Designing a minibinder for an M23 peptidase domain protein

The target is a peptidase M23 domain-containing protein from a Desulfobacterales bacterium.

Target sequence: MKTVTIKPPWLLGFTRRFISLNQPLMQDFGAWHFQPGMRFQEKAQWWRPGFSRSTPHEGVDFCCFKDKAGELVYLRPGCKIPALFKGRVAALFDDFLGRSLYIVHKDNGCQLSGTIYAHIQPVPEITVGRVVEAGEVVGVTAPQRRSGPLRSHLHLSMCRAAKNVPPPTDWQTIHHLPIELINPFS

Starting binder sequence: MSEEEKGKLLRVIRKREGDNVIIILYFRNASGTLYRVETSLSAELYDVDDEDNIDEIISDLLEYLKEHL

Folding the sequences together gives this model.
Amino acid sequence: MKTVTIKPPWLLGFTRRFISLNQPLMQDFGAWHFQPGMRFQEKAQWWRPGFSRSTPHEGVDFCCFKDKAGELVYLRPGCKIPALFKGRVAALFDDFLGRSLYIVHKDNGCQLSGTIYAHIQPVPEITVGRVVEAGEVVGVTAPQRRSGPLRSHLHLSMCRAAKNVPPPTDWQTIHHLPIELINPFS
Amino acid sequence: MSEEEKGKLLRVIRKREGDNVIIILYFRNASGTLYRVETSLSAELYDVDDEDNIDEIISDLLEYLKEHL
């Protein structure tokens, strides 16, 4: 008998919904592809070989996948992004490629769990205070900047914070707030 | 292909361990290999008391196992 551990379980549901929402691009989806620099705490800039990030990566980047033939396929601008979990929109702020969306989830008295969706264009209905359901489309991947090497992609962070910690207003302030970033793939 | 040609779910165990719910699937693949598949759900992120939520997760796992194992 062989033993297998699946981590994280949220990725299976997210992937199924992402595939359903983003046809025909995802027609022959095989598996997400993560090169060095796309995972949590990695320091490489996957878009600029030989360069490093100024801080360890705050989450994971969904940029490309291998199809069933093993060919690499990149996401495009306009890929629909489903929310991972039910939650409430706590912040919207600008980032380098688009906007970042911070959703808080289960409240267990003194601590909040959160997800951050970066480099997106939120759908018009997404505003601070909005309750979203798991699988609800919250935005799309933002357009690639016309002269930069950084492709359209989804950046996903997961975090915990004390209930009284204010929502972040940009990615630089996240490093100065008492917000614990966690590995989404654990 | 039929459900049994892709593999068969034999048993599901659900148990609570602290702040987590542990889900264990016993699965036999198309080649007849027996697997014990485990995953953990944090109560902070998942509605672990909603049986429909748990059933959806099990369905996602089973679909993944049939496709990849």

All structures and binding outcomes here are computer predictions, and none has been measured.

The first variant of the binder is R36→H + A43→W. R36 lies in the binder's third strand, where it rests on target M1 and forms backbone hydrogen bonds with target K2 and V4. A43, in the following loop, only grazes target K106. The variant ranks level with the starting design, which remains the parent, the design on which replacements are made. H36 keeps the same contacts and adds target T3, while W43 leans on target N108. Pairing between strands uses backbone atoms, which probably explains why it survives a new side chain.

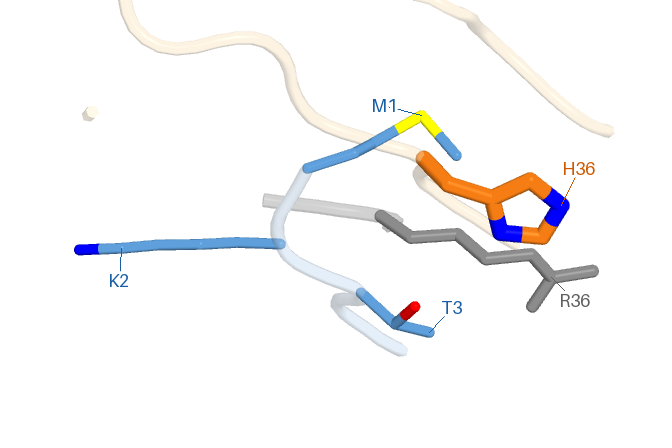
R36→H beside target M1, K2 and T3, with the old side chain in gray, the new one in orange and target residues in blue. The close-ups each come from a single predicted structure, whose polar contacts are dashed; the text counts only contacts that most of the models share.

S40→G + E56→V changes a third-strand serine that brushes target P9 and a helix glutamate that forms salt bridges with target R16 and R17. This variant is expected to be a weaker binder and is set aside. V56 lies against target A134, and G40 makes only light contacts. Valine cannot pair with the arginines and glycine may loosen the strand, so either could contribute.

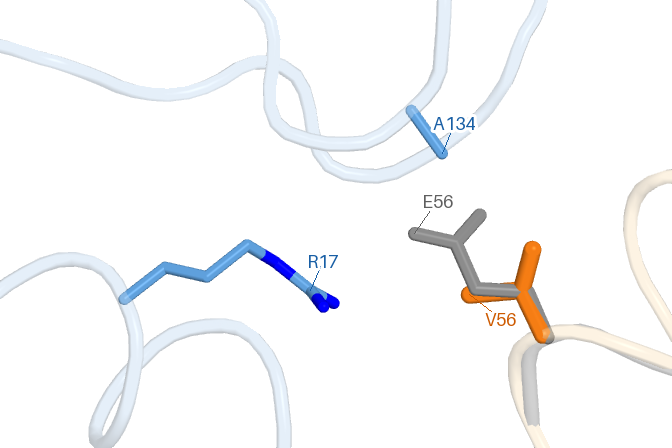
E56→V with target R17 and A134, the old binder overlaid on the new pose.

Y35→K + Y64→H replaces two tyrosines: Y35, in the third strand, covers target K2 and V4, and Y64, in the helix, covers target I6 and L12. The pair scores below the parent. K35 hardly reaches the target, H64 keeps only L12, and binder L34 loses its backbone bond to K2. Reduced cover of the target's nonpolar side chains is a plausible cause, as is placing a lysine near target K2.

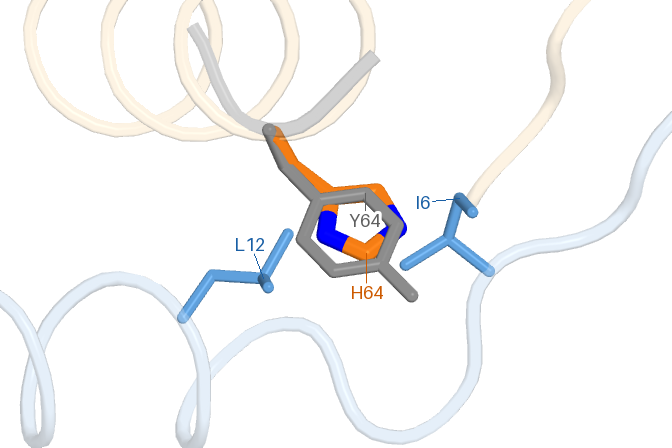
Y64→H beside target I6 and L12.

S40→H + E56→L returns to the serine near target P9 and the glutamate paired with target R16 and R17. It ranks far lower than the parent. H40 just touches target I6 and P9, and L56 skims target R17, L84 and A134. A nonpolar side chain may be poorly suited to this spot beside the arginines, though the bulkier residue at 40 could share the blame.

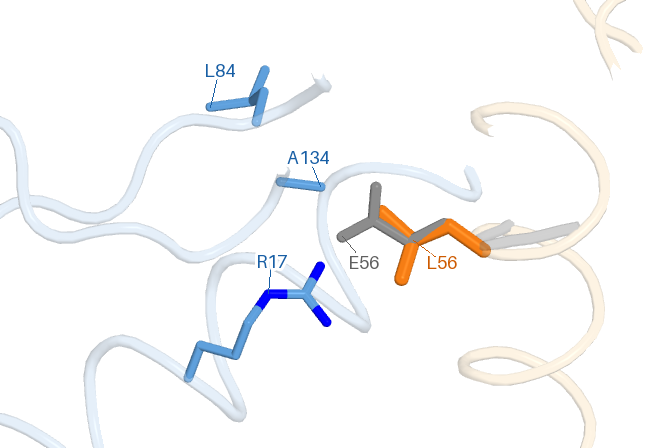
L56 from E56→L with target R17, L84 and A134, the old binder overlaid on the new pose.

In L34→W + Y35→D, the leucine being replaced sits on target M1 and pairs through its backbone with target K2, while the tyrosine covers K2 and V4. Predicted binding is about the same, and the parent stays. W34 makes little contact, but D35 lies against K2 and hydrogen bonds to its backbone. Binder R36 and V37 gain contacts with target T3 and I6, which may offset the losses. An aromatic ring at 35 is evidently not essential.

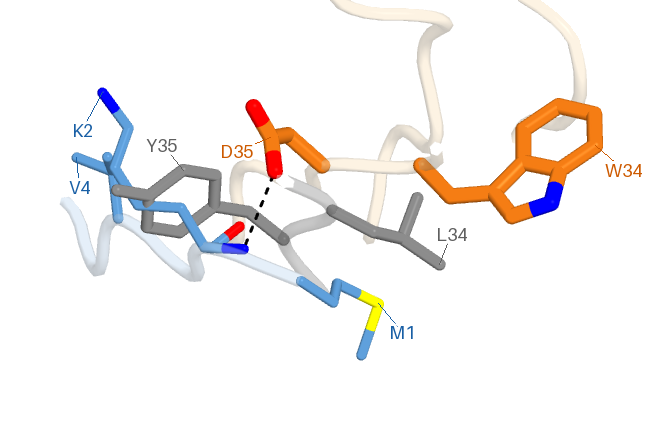
L34→W + Y35→D with target M1, K2 and V4.

A43→I + Y46→P alters the loop after the third strand. A43 is barely in reach of target K106, whereas Y46 lies against target P9 and F85 and hydrogen bonds to the backbone of W10. The pair is predicted to destabilize the complex greatly. P46 contacts target F85 and H105 but loses P9 and W10, and I43 only brushes target N108. Since position 43 has already accepted tryptophan, the likelier culprit is proline, which removes the tyrosine's ring and hydroxyl and constrains the loop.

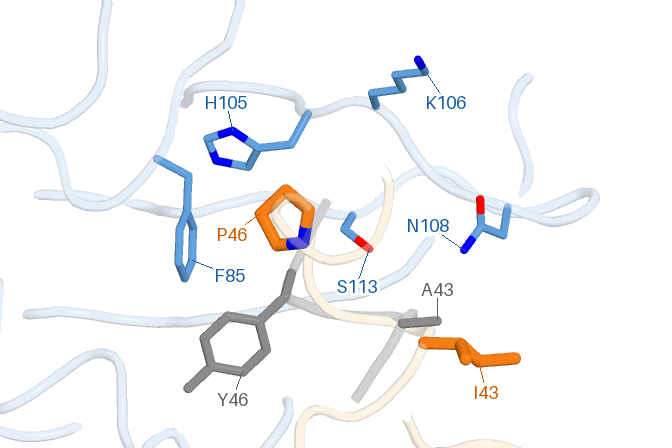
A43→I + Y46→P with target F85, H105, K106, N108 and S113, the old binder overlaid on the new pose.

Y35→L + L61→E replaces the tyrosine over target K2 and V4 and a helix leucine that meets target I6 and L12. The variant scores level with the parent and is not kept. L35 retains K2 and E61 retains I6. Binder E38 and T39 lose their hydrogen bonds to I6, while binder V37 and L69 pick up I6 and V4, respectively. That new packing may compensate, but the contacts do not fully explain why a charge is tolerated here.

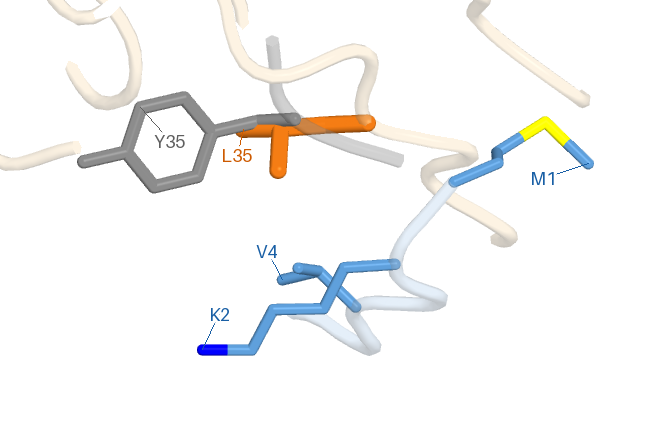
Y35→L beside target M1, K2 and V4.

Y26→A + Y64→F changes a second-strand tyrosine resting on target M1 and the helix tyrosine on target I6 and L12. The result is expected to be a much weaker binder. No reliable bound arrangement emerges, so there are no new contacts to read. Alanine removes a whole ring and phenylalanine only a hydroxyl, which makes position 26 the more natural suspect, but the two effects cannot be separated.

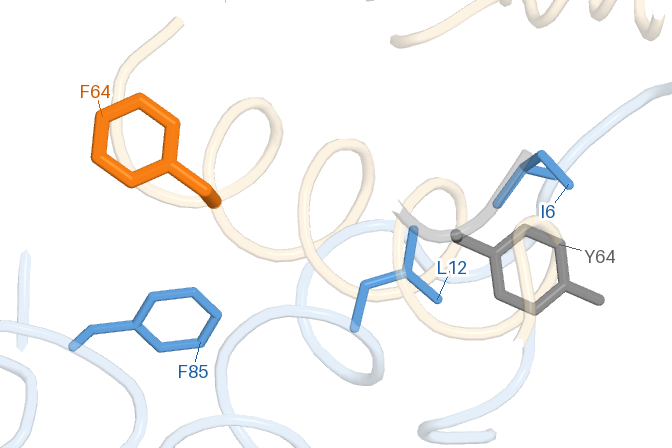
Y64→F with target I6, L12 and F85, the variant overlaid on the parent's pose.

E44→K + V48→T changes two loop residues. E44 hydrogen bonds to target N108 and S113, and V48 has no consistent contact. This variant ranks higher and becomes the parent. K44 forms a salt bridge with target E180, makes a backbone hydrogen bond to S113, and lies along target R160 and I182. T48 just reaches target K106, and binder Y46 now packs against target W10. The charge reversal probably suits E180 well enough to outweigh the nearby positive charge of R160, although a contribution from T48 cannot be excluded.

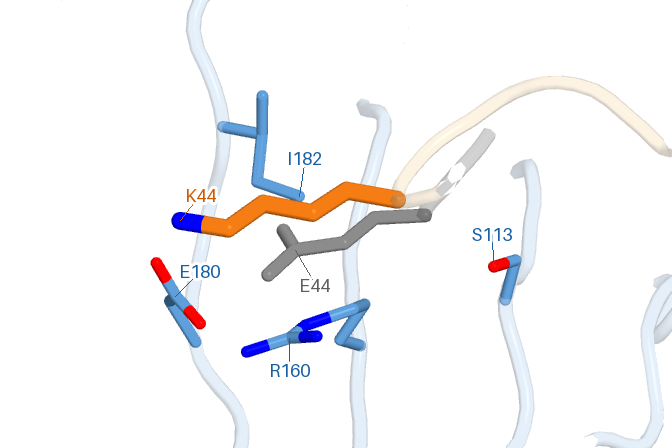
E44→K with target S113, R160, E180 and I182, the old binder overlaid on the new pose.

On this new parent, Y35→G + L41→M replaces the tyrosine covering target K2 and V4 and a leucine in the same strand that contacts target P9. The variant scores far below the parent, and the model cannot place it on the target with confidence. Aspartate and leucine were tolerated at 35, so losing the ring is an unlikely explanation on its own. Glycine's flexibility may undermine the strand, or M41 may fit poorly.

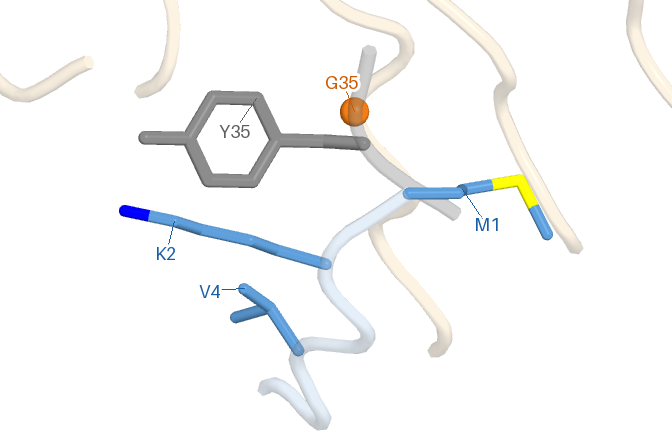
Y35→G with target M1, K2 and V4, the variant overlaid on the parent's pose.

E38→K + E63→L removes two acidic side chains. E38 pairs through its backbone with target V4 and I6, and E63, in the helix, forms a salt bridge with target R16. The ranking is essentially unchanged, so the parent stands. K38 preserves the backbone bonds, and L63 still lies against R16 without the charge pairing. That salt bridge seems dispensable, perhaps because exposed ion pairs compete with water.

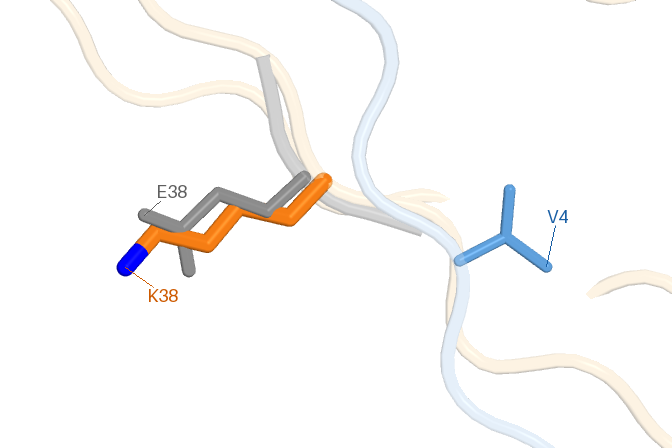
E38→K beside target V4.

L45→I + N53→M changes a loop leucine that contacts target M158 and I182 and a helix asparagine with no regular partner. The pair is predicted to stabilize the complex and is carried forward as the parent. I45 keeps both contacts, adds target F85, and makes a backbone hydrogen bond to target H105. M53 also settles against F85. Both replacements bring nonpolar surface to that ring, a likely source of the gain, though neither is tested alone.

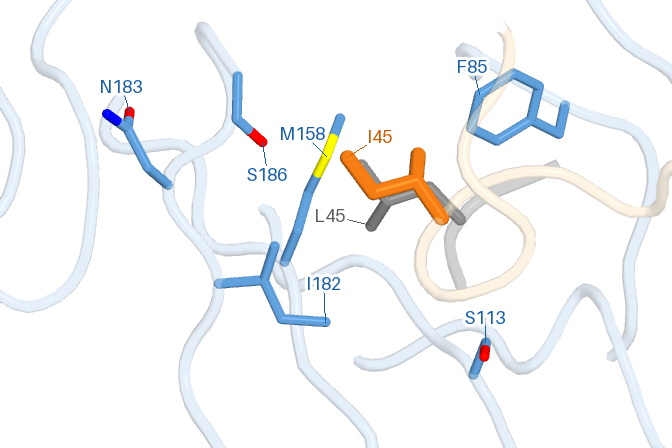
L45→I with target F85, S113, M158, I182, N183 and S186.

L41→I + K44→Y replaces a leucine that now only grazes target P9 and the lysine that bonds to target S113 and E180 alongside R160. This combination is expected to hurt and is dropped. Y44 lies against target R160, E180 and I182 and hydrogen bonds to E180, but the salt bridge and the S113 bond are gone. Binder T39 also loses packing on target I6 and P9, and binder A43 loses a backbone bond to target K106. Tyrosine may be a poor substitute for the positive charge, or I41 may shift the strand.

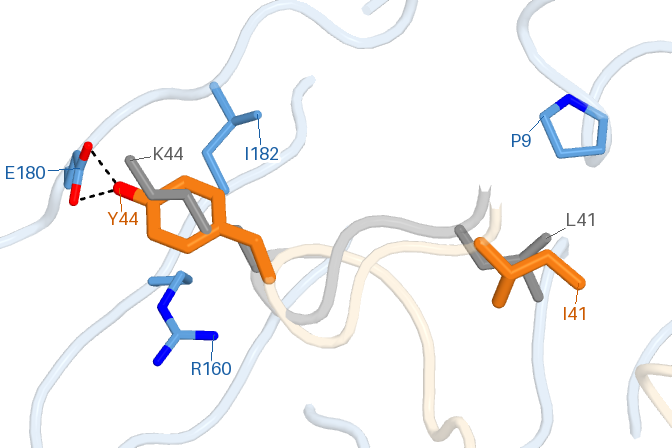
L41→I + K44→Y with target P9, R160, E180 and I182.

S42→K + D47→N involves two loop residues: S42 has no lasting contact, and D47 lightly touches target H105 and K106. Predicted binding hardly moves, and the parent is retained. K42 reaches target S186 and N47 rests on K106. These added contacts with polar residues apparently contribute little.

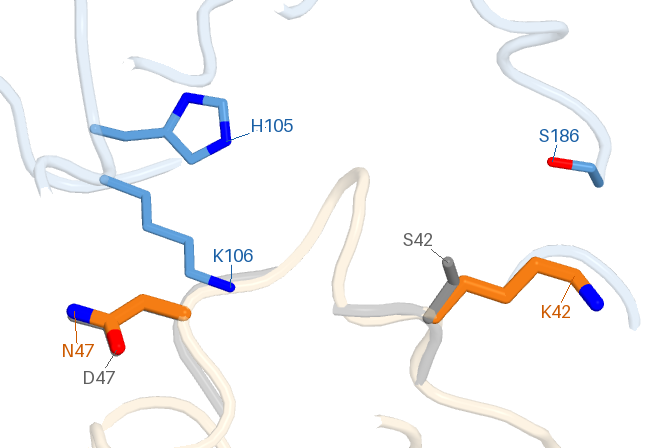
S42→K + D47→N with target H105, K106 and S186.

D47→N + L61→I pairs the same replacement near target H105 and K106 with one at the helix leucine on target I6 and L12. It ranks alongside the parent and is not adopted. N47 again meets K106, I61 keeps both of leucine's partners, and binder V37 gains target V4 and I6. The two nonpolar isomers seem to serve equally well at 61.

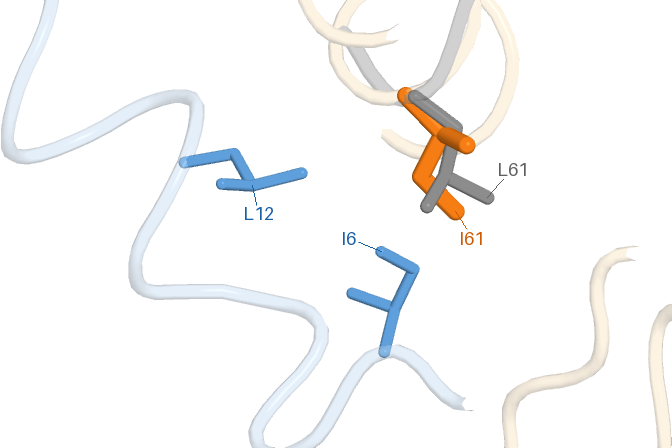
L61→I beside target I6 and L12.

S40→A + S42→K replaces the strand serine that brushes target P9 and the loop serine with no steady partner. The variant is expected neither to help nor to hurt, leaving the parent in place. A40 still brushes P9, and K42 lies against target S186. The serine hydroxyl at 40 therefore appears unnecessary.

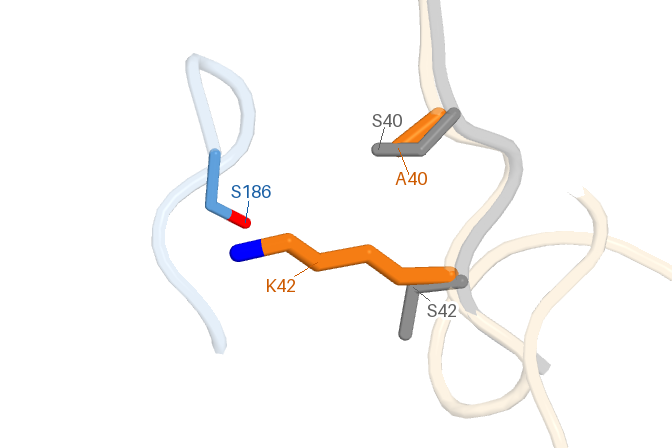
S40→A + S42→K with target S186.

S42→K + S59→D changes a loop serine and a helix serine, neither in steady contact with the target. It scores about the same, and neither replacement is kept. K42 barely reaches target S186 and D59 finds no partner, so both positions probably matter little to the interface.

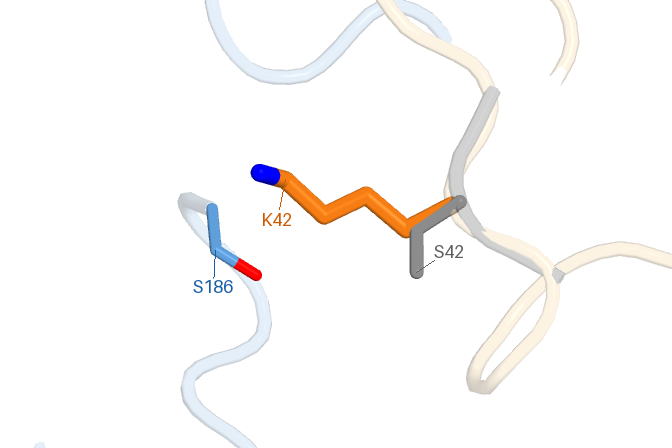
S42→K beside target S186.

A43→H + E56→D replaces the loop alanine whose backbone bonds to target K106 and the helix glutamate that forms a salt bridge with target R17. The variant ties with the parent, which stays. H43 keeps the backbone bond, while the shorter D56 loses steady contact with the target. The R17 salt bridge is thus not essential here. The earlier setbacks with valine and leucine may instead reflect the loss of negative charge in this area, an awkward nonpolar side chain, or the accompanying replacements at 40.

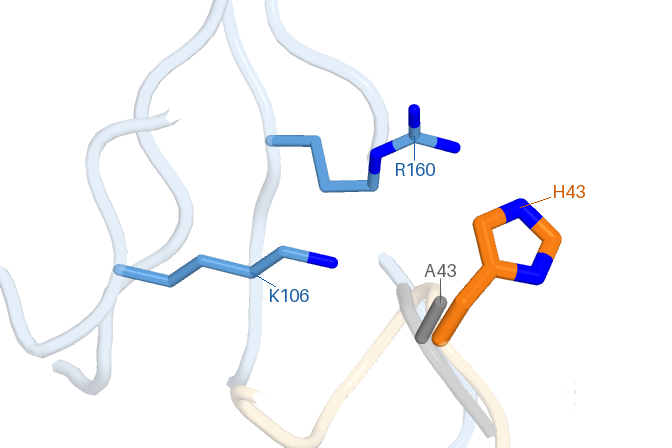
A43→H with target K106 and R160.

The best design overall carries E44→K + L45→I + V48→T + N53→M. It ranks far higher than the starting design, and its interface is predicted with confidence.

Final binder sequence: MSEEEKGKLLRVIRKREGDNVIIILYFRNASGTLYRVETSLSAKIYDTDDEDMIDEIISDLLEYLKEHL

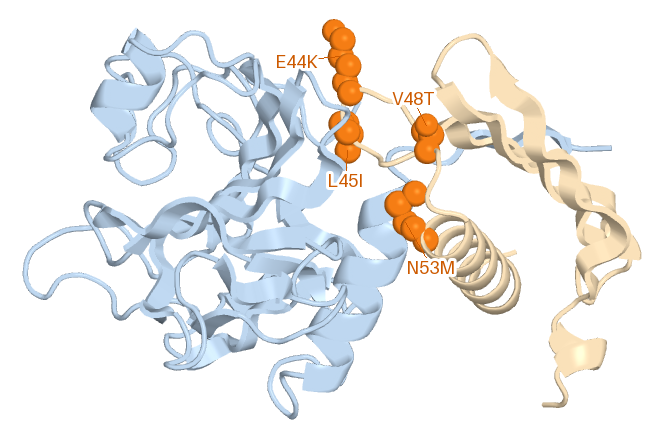
The final complex, with the target in pale blue, the binder in pale orange and side chains that differ from the start as orange spheres.

For this target, the predictions favor a binder strand that pairs with target K2, V4 and I6 through the backbones of binder positions 34, 36 and 38. Side chains there can vary, but the variants with glycine at 35 or 40 rank lower. Binder Y26 covers target M1, while L61 and Y64 cover target I6 and L12. Both tyrosines are best kept, though their importance is inferred from paired replacements. Position 61 is more forgiving.

The predicted gains center on the binder's loop and nearby helix. They favor lysine at 44 facing target E180, rather than glutamate or tyrosine, and nonpolar side chains at 45 and 53 around target F85, with I45 also meeting target M158 and I182. Binder position 46 appears to suit tyrosine, which spans target P9, W10 and F85, and proline there is best avoided.

Acidic binder residues at 50, 56 and 60 face target K86, R17 and R16, respectively. The predictions favor keeping 56 acidic over making it nonpolar, even though its salt bridge can be spared. The replacements tried at binder positions 42, 43, 47 and 59 bring no predicted gain, even when they add contacts.